User: The target is UPF0235 protein KC479_03170, a bacterial protein, and the binder is a nanobody; both are numbered sequentially along the chains shown.
Target sequence: MRLKVRLIPRASRDAIAGFDASGNLRIRVTAPPVNGAANAAMLKLVARRLRLAPTSVVLVQGAASRTKVLDVPLDEEAVRSRLRH
Starting nanobody: QVQLQESGGGLVQAGGSLRLSCAKSGRDLGINNIGWFRQAPGKEREFVAAINLGRGLTNYADSVKGRFTILRDKGMNTAYLQMNSLEPEDTAVYYCAASNVLFSSPSDALFWGQGTQVTVSS

Co-folded model of the target and the binder:
């Protein structure tokens, strides 16, 4: 599925903070927004939280934007179910 | 540091085929996407095709759909661009690029190769 996210870099801790009203998954990373560092931290965090292989979450849009689109090899129900735990 | 090595360029007659290779080496901080770009004399560098090395997701420019195919190997360190039905308009320097995003523009690139010349004669 295509997962809309909002990335918050330079946060106090790494966390997935749930969906907002627009359907964006809010993601906090400690990494700075410097040439892919925050993006790499985000991809690693999402893969770990969803119990997916590290290379299976693909950033497909918004490399330089805080609003991004990920391609995730799960359906939406599976994503939401795994995020509850 | 990621390093990219292109190979496979050359001269070919119109209607012919070439296969470009891009080998990625060095340390990898989630750099799992390879793209091909090209630049003809007097033109801007333009997107050709991209692949995600992990899952094989692809993206193609409209001008090459049906003629070019981007492929990856199982080692997750090499991408290939199979170019069929080549036309003189495909003549350009072809650049390999690497990124942490599946490419759609040159600004997505974090690393570039040196380029390889492809020349299609009529």
């Amino acid at each position: 599925m295509r997962l809309k996210v909002r990335l918050i870099p330079r946060a106090s801790r790494d966390a997935i903070a749930g969906f907002d009203a627009s359907g964006n998954l809010r993601i906090r990373v400690t990494a700075p927004p410097v040439n892919g560092a925050a993006n790499a931290a985000m991809l690693k965090l999402v893969a770990r939280r969803l119990r997916l292989a590290p290379t299976s979450v693909v950033l497909v849009q918004g490399a330089a934007s805080r609003t991004k689109v990920l391609d995730v090899p799960l359906d939406e129900e599976a994503v939401r179910s795994r995020l509850r735990h | 540091q990621v390093q990219l090595q292109e190979s496979g360029g050359g001269l070919v007659q119109a209607g012919g085929s070439l296969r470009l290779s891009c080998a990625k080496s060095g340390r990898d901080l989630g750099i799992n996407n390879i793209g091909w770009f090209r630049q003809a004399p007097g033109k801007e560098r333009e997107f050709v095709a991209a692949i995600n090395l992990g899952r094989g997701l692809t993206n193609y420019a409209d001008s090459v759909k049906g003629r070019f195919t981007i492929l990856r190997d199982k080692g997750m360190n090499t991408a290939y661009l199979q170019m069929n039905s080549l036309e003189p308009e495909d003549t350009a320097v072809y650049y390999c690029a690497a990124s942490n995003v599946l490419f759609s523009s040159p600004s997505d690139a974090l690393f570039w190769g040196q380029g390889t010349q492809v020349t299609v004669s009529s």
Every structure here, and every gain, loss or tie, is a computed estimate and not a laboratory measurement. First substitution: G54M, in CDR2. How does it fare?

Advisor: It is predicted to be tolerated, ranking about level with the starting design, which therefore stays the reference. G54 has no side chain and only grazes the target's T55. M54 lays a long, flexible chain against that threonine, but the extra contact brings no predicted gain. Perhaps the added surface is offset by the cost of holding a flexible chain still.

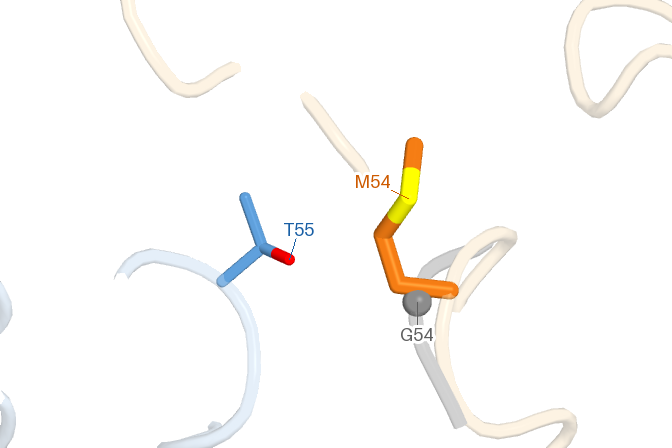
G54M beside target residue T55, with the old side chain in gray, the new one in orange and the target in blue. Throughout, dashed lines are the polar contacts of just the one model drawn; the text follows the consensus of the predictions, so the two can differ.

User: Next door in CDR2, what about R55K on the starting design?

Advisor: This mutant is inferior by the score. R55 is busy: its side chain hydrogen-bonds to the backbone of target residues S56 and D71, forms a salt bridge with D71, and rests against S56 and P73. Lysine keeps the positive charge, but the model does not settle on a position for K55, so its contacts can't be read. A likely reason is that lysine has fewer hydrogen-bonding groups than arginine to serve several partners at once.

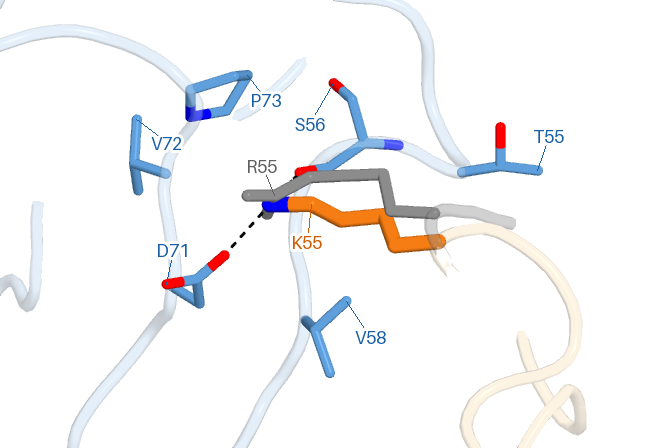
R55K near target residues S56, D71 and P73.

User: And N33M, in CDR1?

Advisor: N33M comes out behind in the prediction, so the starting design remains the best. N33 makes only slight contact with the target's V58. A greasy methionine might seem a good partner for a valine, yet M33 isn't placed with any certainty. The contacts don't explain the loss.

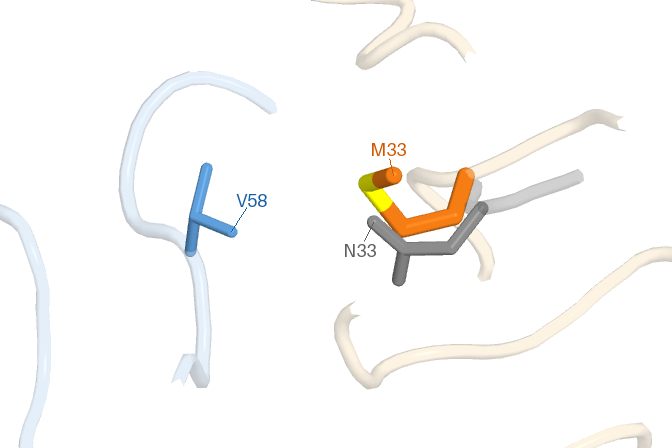
N33M near target residue V58.

User: Back to position 54, with a smaller side chain this time: G54A?

Advisor: G54A is computed to be favorable, plainly ahead of the start, and becomes the best design so far. Where G54 merely brushed T55 on the target, A54 sets a compact methyl group against it. M54 reached the same threonine without a gain, so touching T55 is not enough. Small size may be what suits this spot.

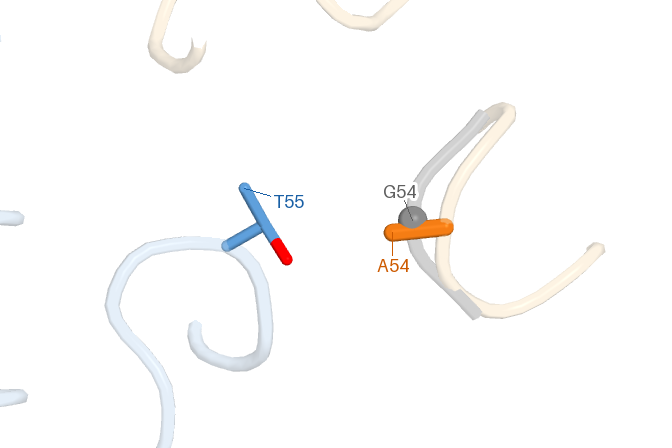
G54A beside target residue T55.

User: With A54 kept, consider V101Q in CDR3.

Advisor: V101Q is predicted to weaken binding, and A54 alone carries on. V101 sits against the target's L59 and A63. Q101 touches more, reaching L59, V60, Q61 and A63, and its side chain hydrogen-bonds to the backbone of G62 and A63. The longer contact list doesn't rescue it. One plausible cost is burying a polar amide where a small hydrophobic side chain had met largely hydrophobic neighbors.

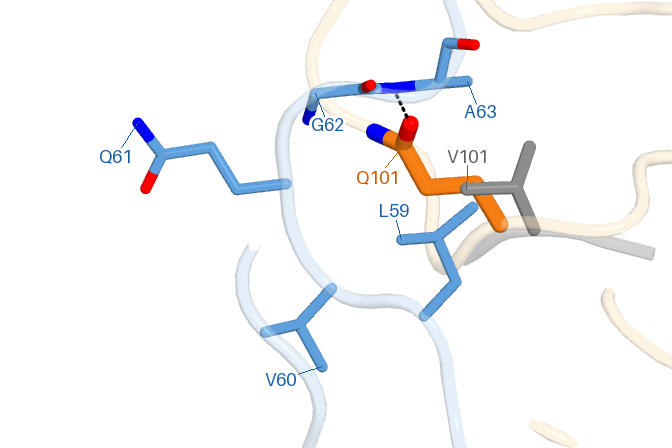
V101Q near target residues L59, V60, Q61, G62 and A63.

User: Could position 54 take something slightly bulkier than alanine? Try A54V.

Advisor: A54V ranks below its parent; the prediction is that it is damaging, and A54 stays. Both side chains meet target residue T55, so the listed contacts look alike. Valine's branched bulk is the clear difference, and it may fit less comfortably there than alanine's single methyl.

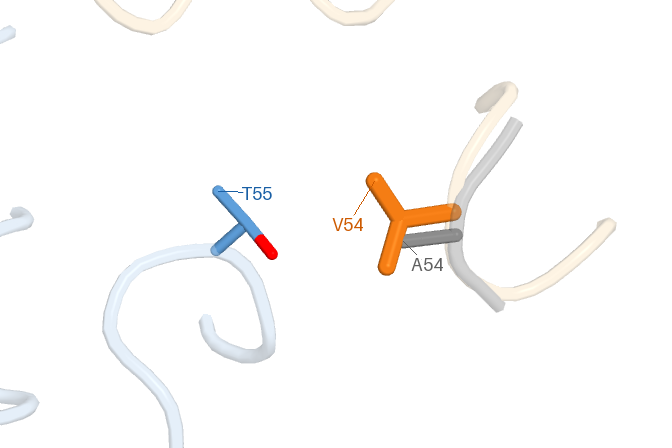
A54V beside target residue T55.

User: What of N52A, also in CDR2?

Advisor: The score puts N52A behind the best design so far. N52 lies against the target's V58, and A52 still does. What disappears is the polar amide, along with some size. The listed contacts show no lost hydrogen bond to the target, so they leave the drop unexplained.

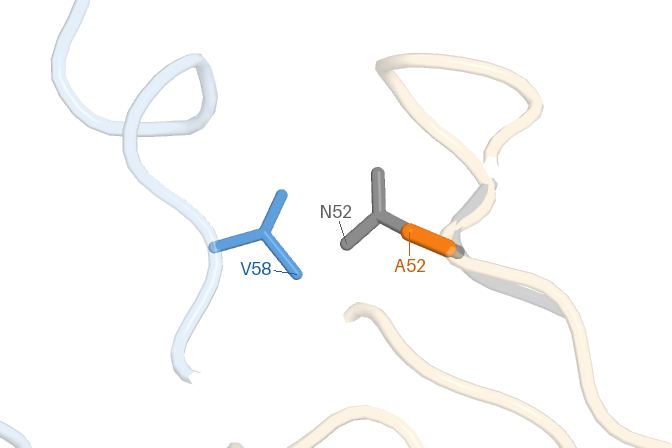
N52A near target residue V58.

User: Then N100T, in CDR3, still on the A54 design?

Advisor: This one is predicted to strengthen binding, a plain improvement, so A54 and T100 are now carried forward together. The N100 side chain hydrogen-bonds to the backbone of the target's G36. T100 gives that up, but touches both G36 and N39 and hydrogen-bonds to N39. Threonine probably suits the place because it pairs a polar hydroxyl with a small methyl, offering a hydrogen bond and some packing at once.

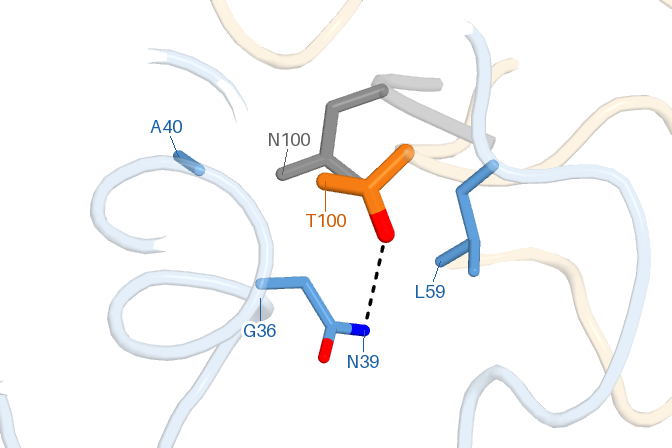
N100T near target residues G36 and N39.

User: On the A54+T100 design, how does L102R do?

Advisor: Far worse: L102R is computed to be strongly unfavorable. L102 rests its side chain on target residue V60, while its backbone pairs with the backbone of L59. For R102 the model offers no dependable placement. The likely problem is a long, charged side chain replacing a hydrophobic one beside a valine.

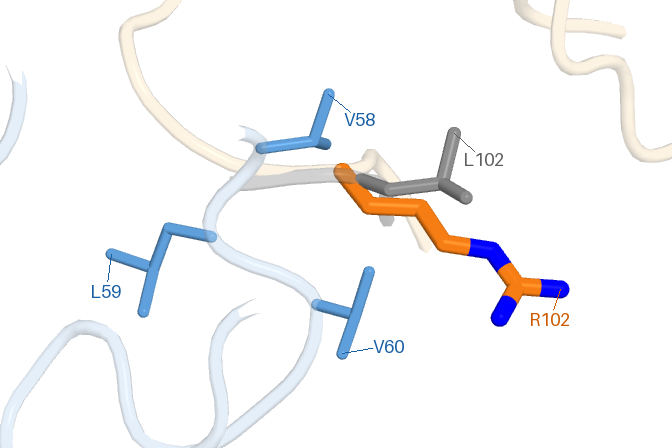
L102R near target residues V58, L59 and V60.

User: And D108K, further along CDR3?

Advisor: The D108K mutant falls far behind in the prediction. D108 scarcely meets the target, grazing A63, whereas K108 lies more fully against that alanine. So the contact grows while the ranking collapses. The substitution turns a negative charge into a positive one, and the target is rich in arginine and lysine, so repulsion is a reasonable suspicion, though the contacts don't show it.

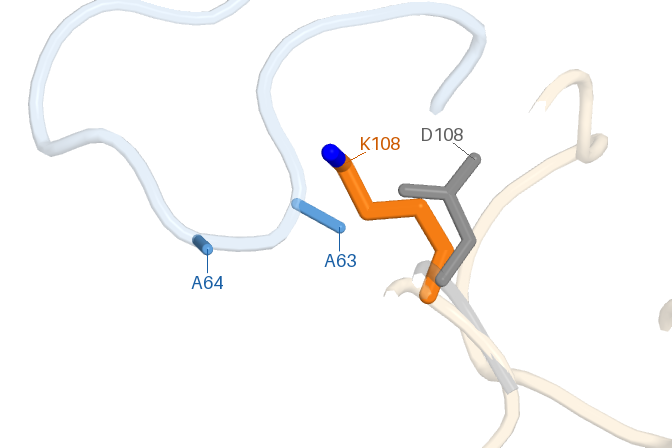
D108K near target residues A63 and A64.

User: R55K was tried on the starting design. What happens when it is made on A54+T100?

Advisor: It is again inferior by the score, this time by a wide margin. In this design R55 also touches V58, besides its earlier partners S56, D71 and P73. Here K55 can be placed: it keeps the salt bridge with D71, the hydrogen bond to the S56 backbone, and contact with S56 and V58. It loses the hydrogen bond to the D71 backbone and the contact with P73. Charge alone thus seems insufficient; arginine's larger, multiply bonding head group appears to matter.

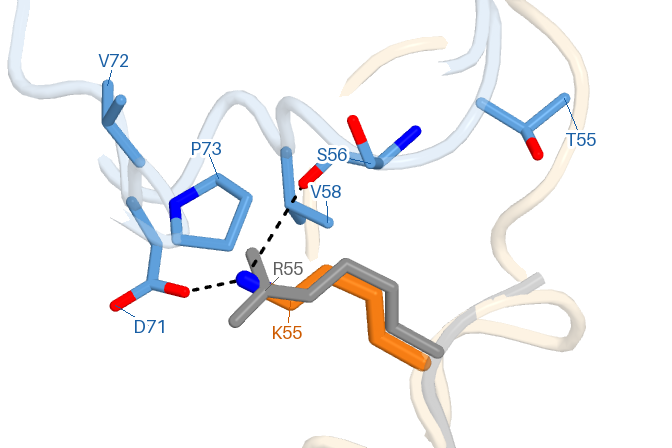
R55K in the A54+T100 design, near target residues S56, V58, D71 and P73.

User: N52 again, now with a long hydrophobic side chain: N52M?

Advisor: N52M is predicted to be badly damaging, so N52 stays. The asparagine's contact is with the target's V58, and the model can't say with confidence where M52 goes. As with N52A, the amide is gone; here the side chain is also longer. Either change could contribute.

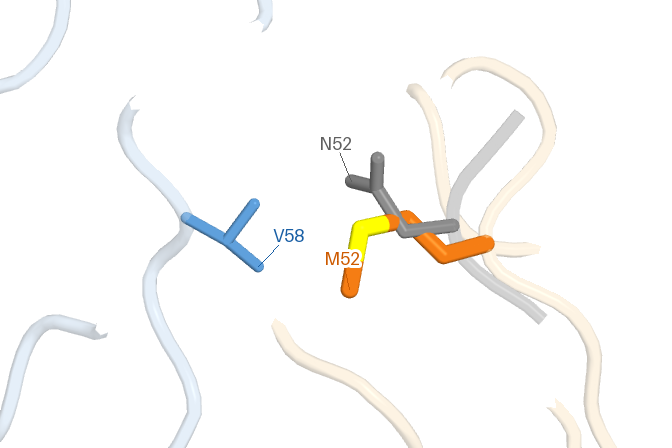
N52M near target residue V58.

User: Position 102 rejected arginine. Is L102V, which stays hydrophobic, any gentler?

Advisor: It still comes out behind, though not by the large margin of L102R. V102 keeps both the backbone pairing with target residue L59 and the contact with V60. With the same partners listed, the likeliest difference is size: valine is shorter than leucine and may fill the space by V60 less well.

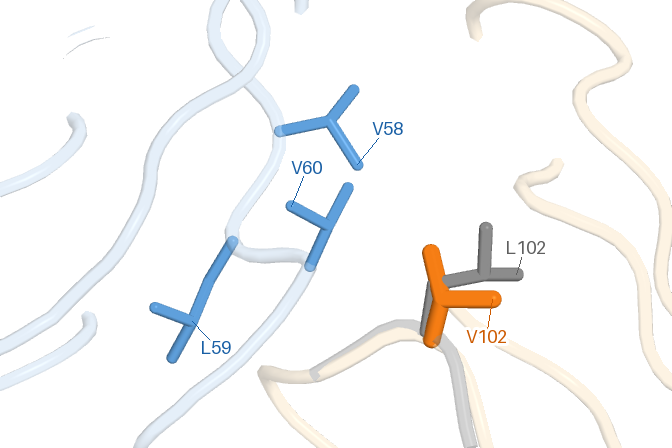
L102V near target residues L59 and V60.

User: What about R55L, which removes the charge altogether?

Advisor: R55L ranks far below the best design so far. Leucine can't form the salt bridge with the target's D71, nor can its side chain supply the hydrogen bonds to the backbone of S56 and D71. Its own position is uncertain in the model. Losing both charge and polarity is a sufficient-looking reason.

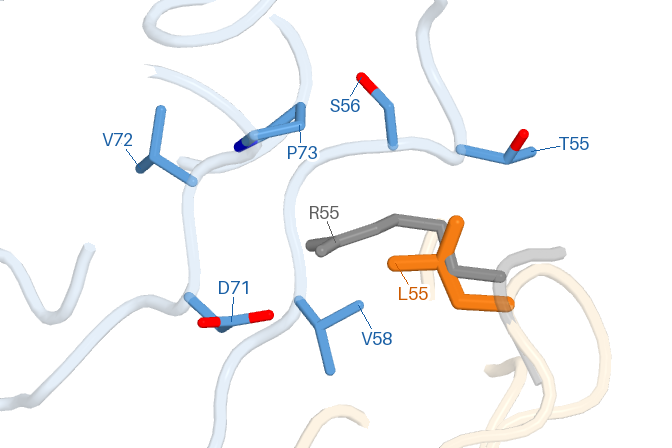
R55L near target residues S56, V58, D71 and P73.

User: L110E, at the far end of CDR3?

Advisor: L110E is computed to be unfavorable, and L110 is retained. The leucine sits against N35 on the target; E110 only skims N35 and G36. The simplest reading is that a charged side chain, which prefers water, gives up packing that the leucine supplied.

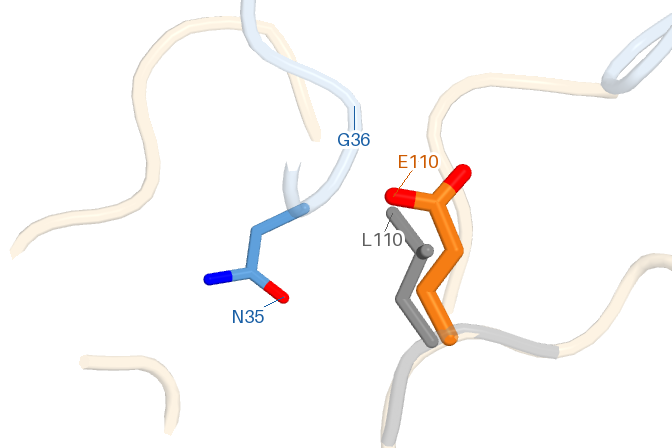
L110E near target residues N35 and G36.

User: Would an aromatic ring at 52 reach V58 better? Take N52Y.

Advisor: The prediction says no, and by a large margin: N52Y is strongly inferior. N52 touches V58, but Y52 has no reliable position in the model. Tyrosine is polar at its tip yet much bulkier than asparagine, so crowding is a fair guess.

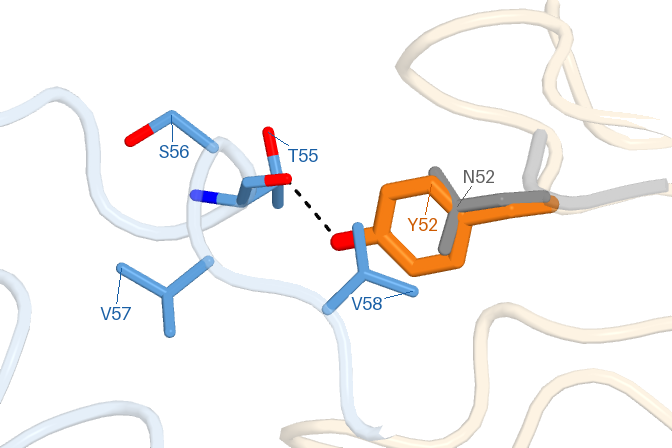
N52Y near target residues T55, S56, V57 and V58.

User: And the larger ring, N52W?

Advisor: N52W is also predicted to weaken binding greatly, leaving A54+T100 in place. The contact between N52 and V58 is again replaced by a side chain the model can't locate confidently. Tryptophan is bulkier still, which fits the same suspicion of crowding.

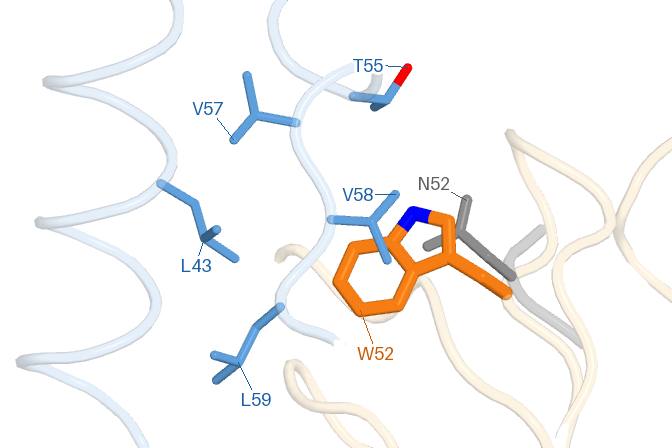
N52W near target residues L43, V57, V58 and L59.

User: So which design finishes on top?

Advisor: The mutant G54A+N100T. It is predicted to be far superior to the starting nanobody, with its interface modelled at moderate confidence.
Final nanobody: QVQLQESGGGLVQAGGSLRLSCAKSGRDLGINNIGWFRQAPGKEREFVAAINLARGLTNYADSVKGRFTILRDKGMNTAYLQMNSLEPEDTAVYYCAASTVLFSSPSDALFWGQGTQVTVSS

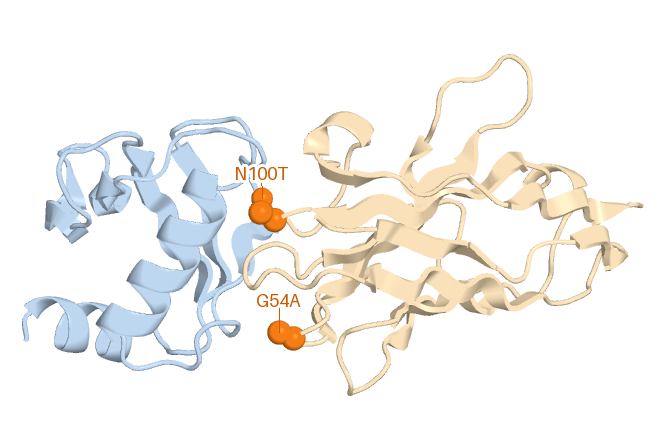
The whole final complex, with the target in pale blue, the nanobody in pale orange and the side chains that differ from the start as orange spheres.

User: What, then, does this target want from a binder?

Advisor: The predictions favor an arginine at 55, where the target offers D71 and the backbone of S56. Lysine falls short even when it keeps the salt bridge, and leucine does badly.

Beside T55, position 54 favors alanine. Glycine and methionine rank about level with each other, and valine trails alanine.

Position 52, against V58, favors asparagine over everything tried: alanine, methionine, tyrosine and tryptophan. The larger three fare worst, but why alanine also loses is unclear.

In CDR3, threonine at 100 is preferred to asparagine, meeting G36 and N39 with a small, partly polar side chain. Hydrophobic residues are favored at 101, by L59, V60 and A63; at 102, by V60, where leucine beats valine and arginine is very poor; and at 110, by N35, where glutamate loses. L57 also touches V58 and D71, but no substitution tests it.

Two positions with little contact still matter in the prediction: N33 is better than methionine, and D108 is much better than lysine. Avoid, then, bulk at 52, charge at 102 or 110, and a positive charge at 108. Nor should a longer contact list be taken as a gain: V101Q and D108K both add contacts and both lose ground.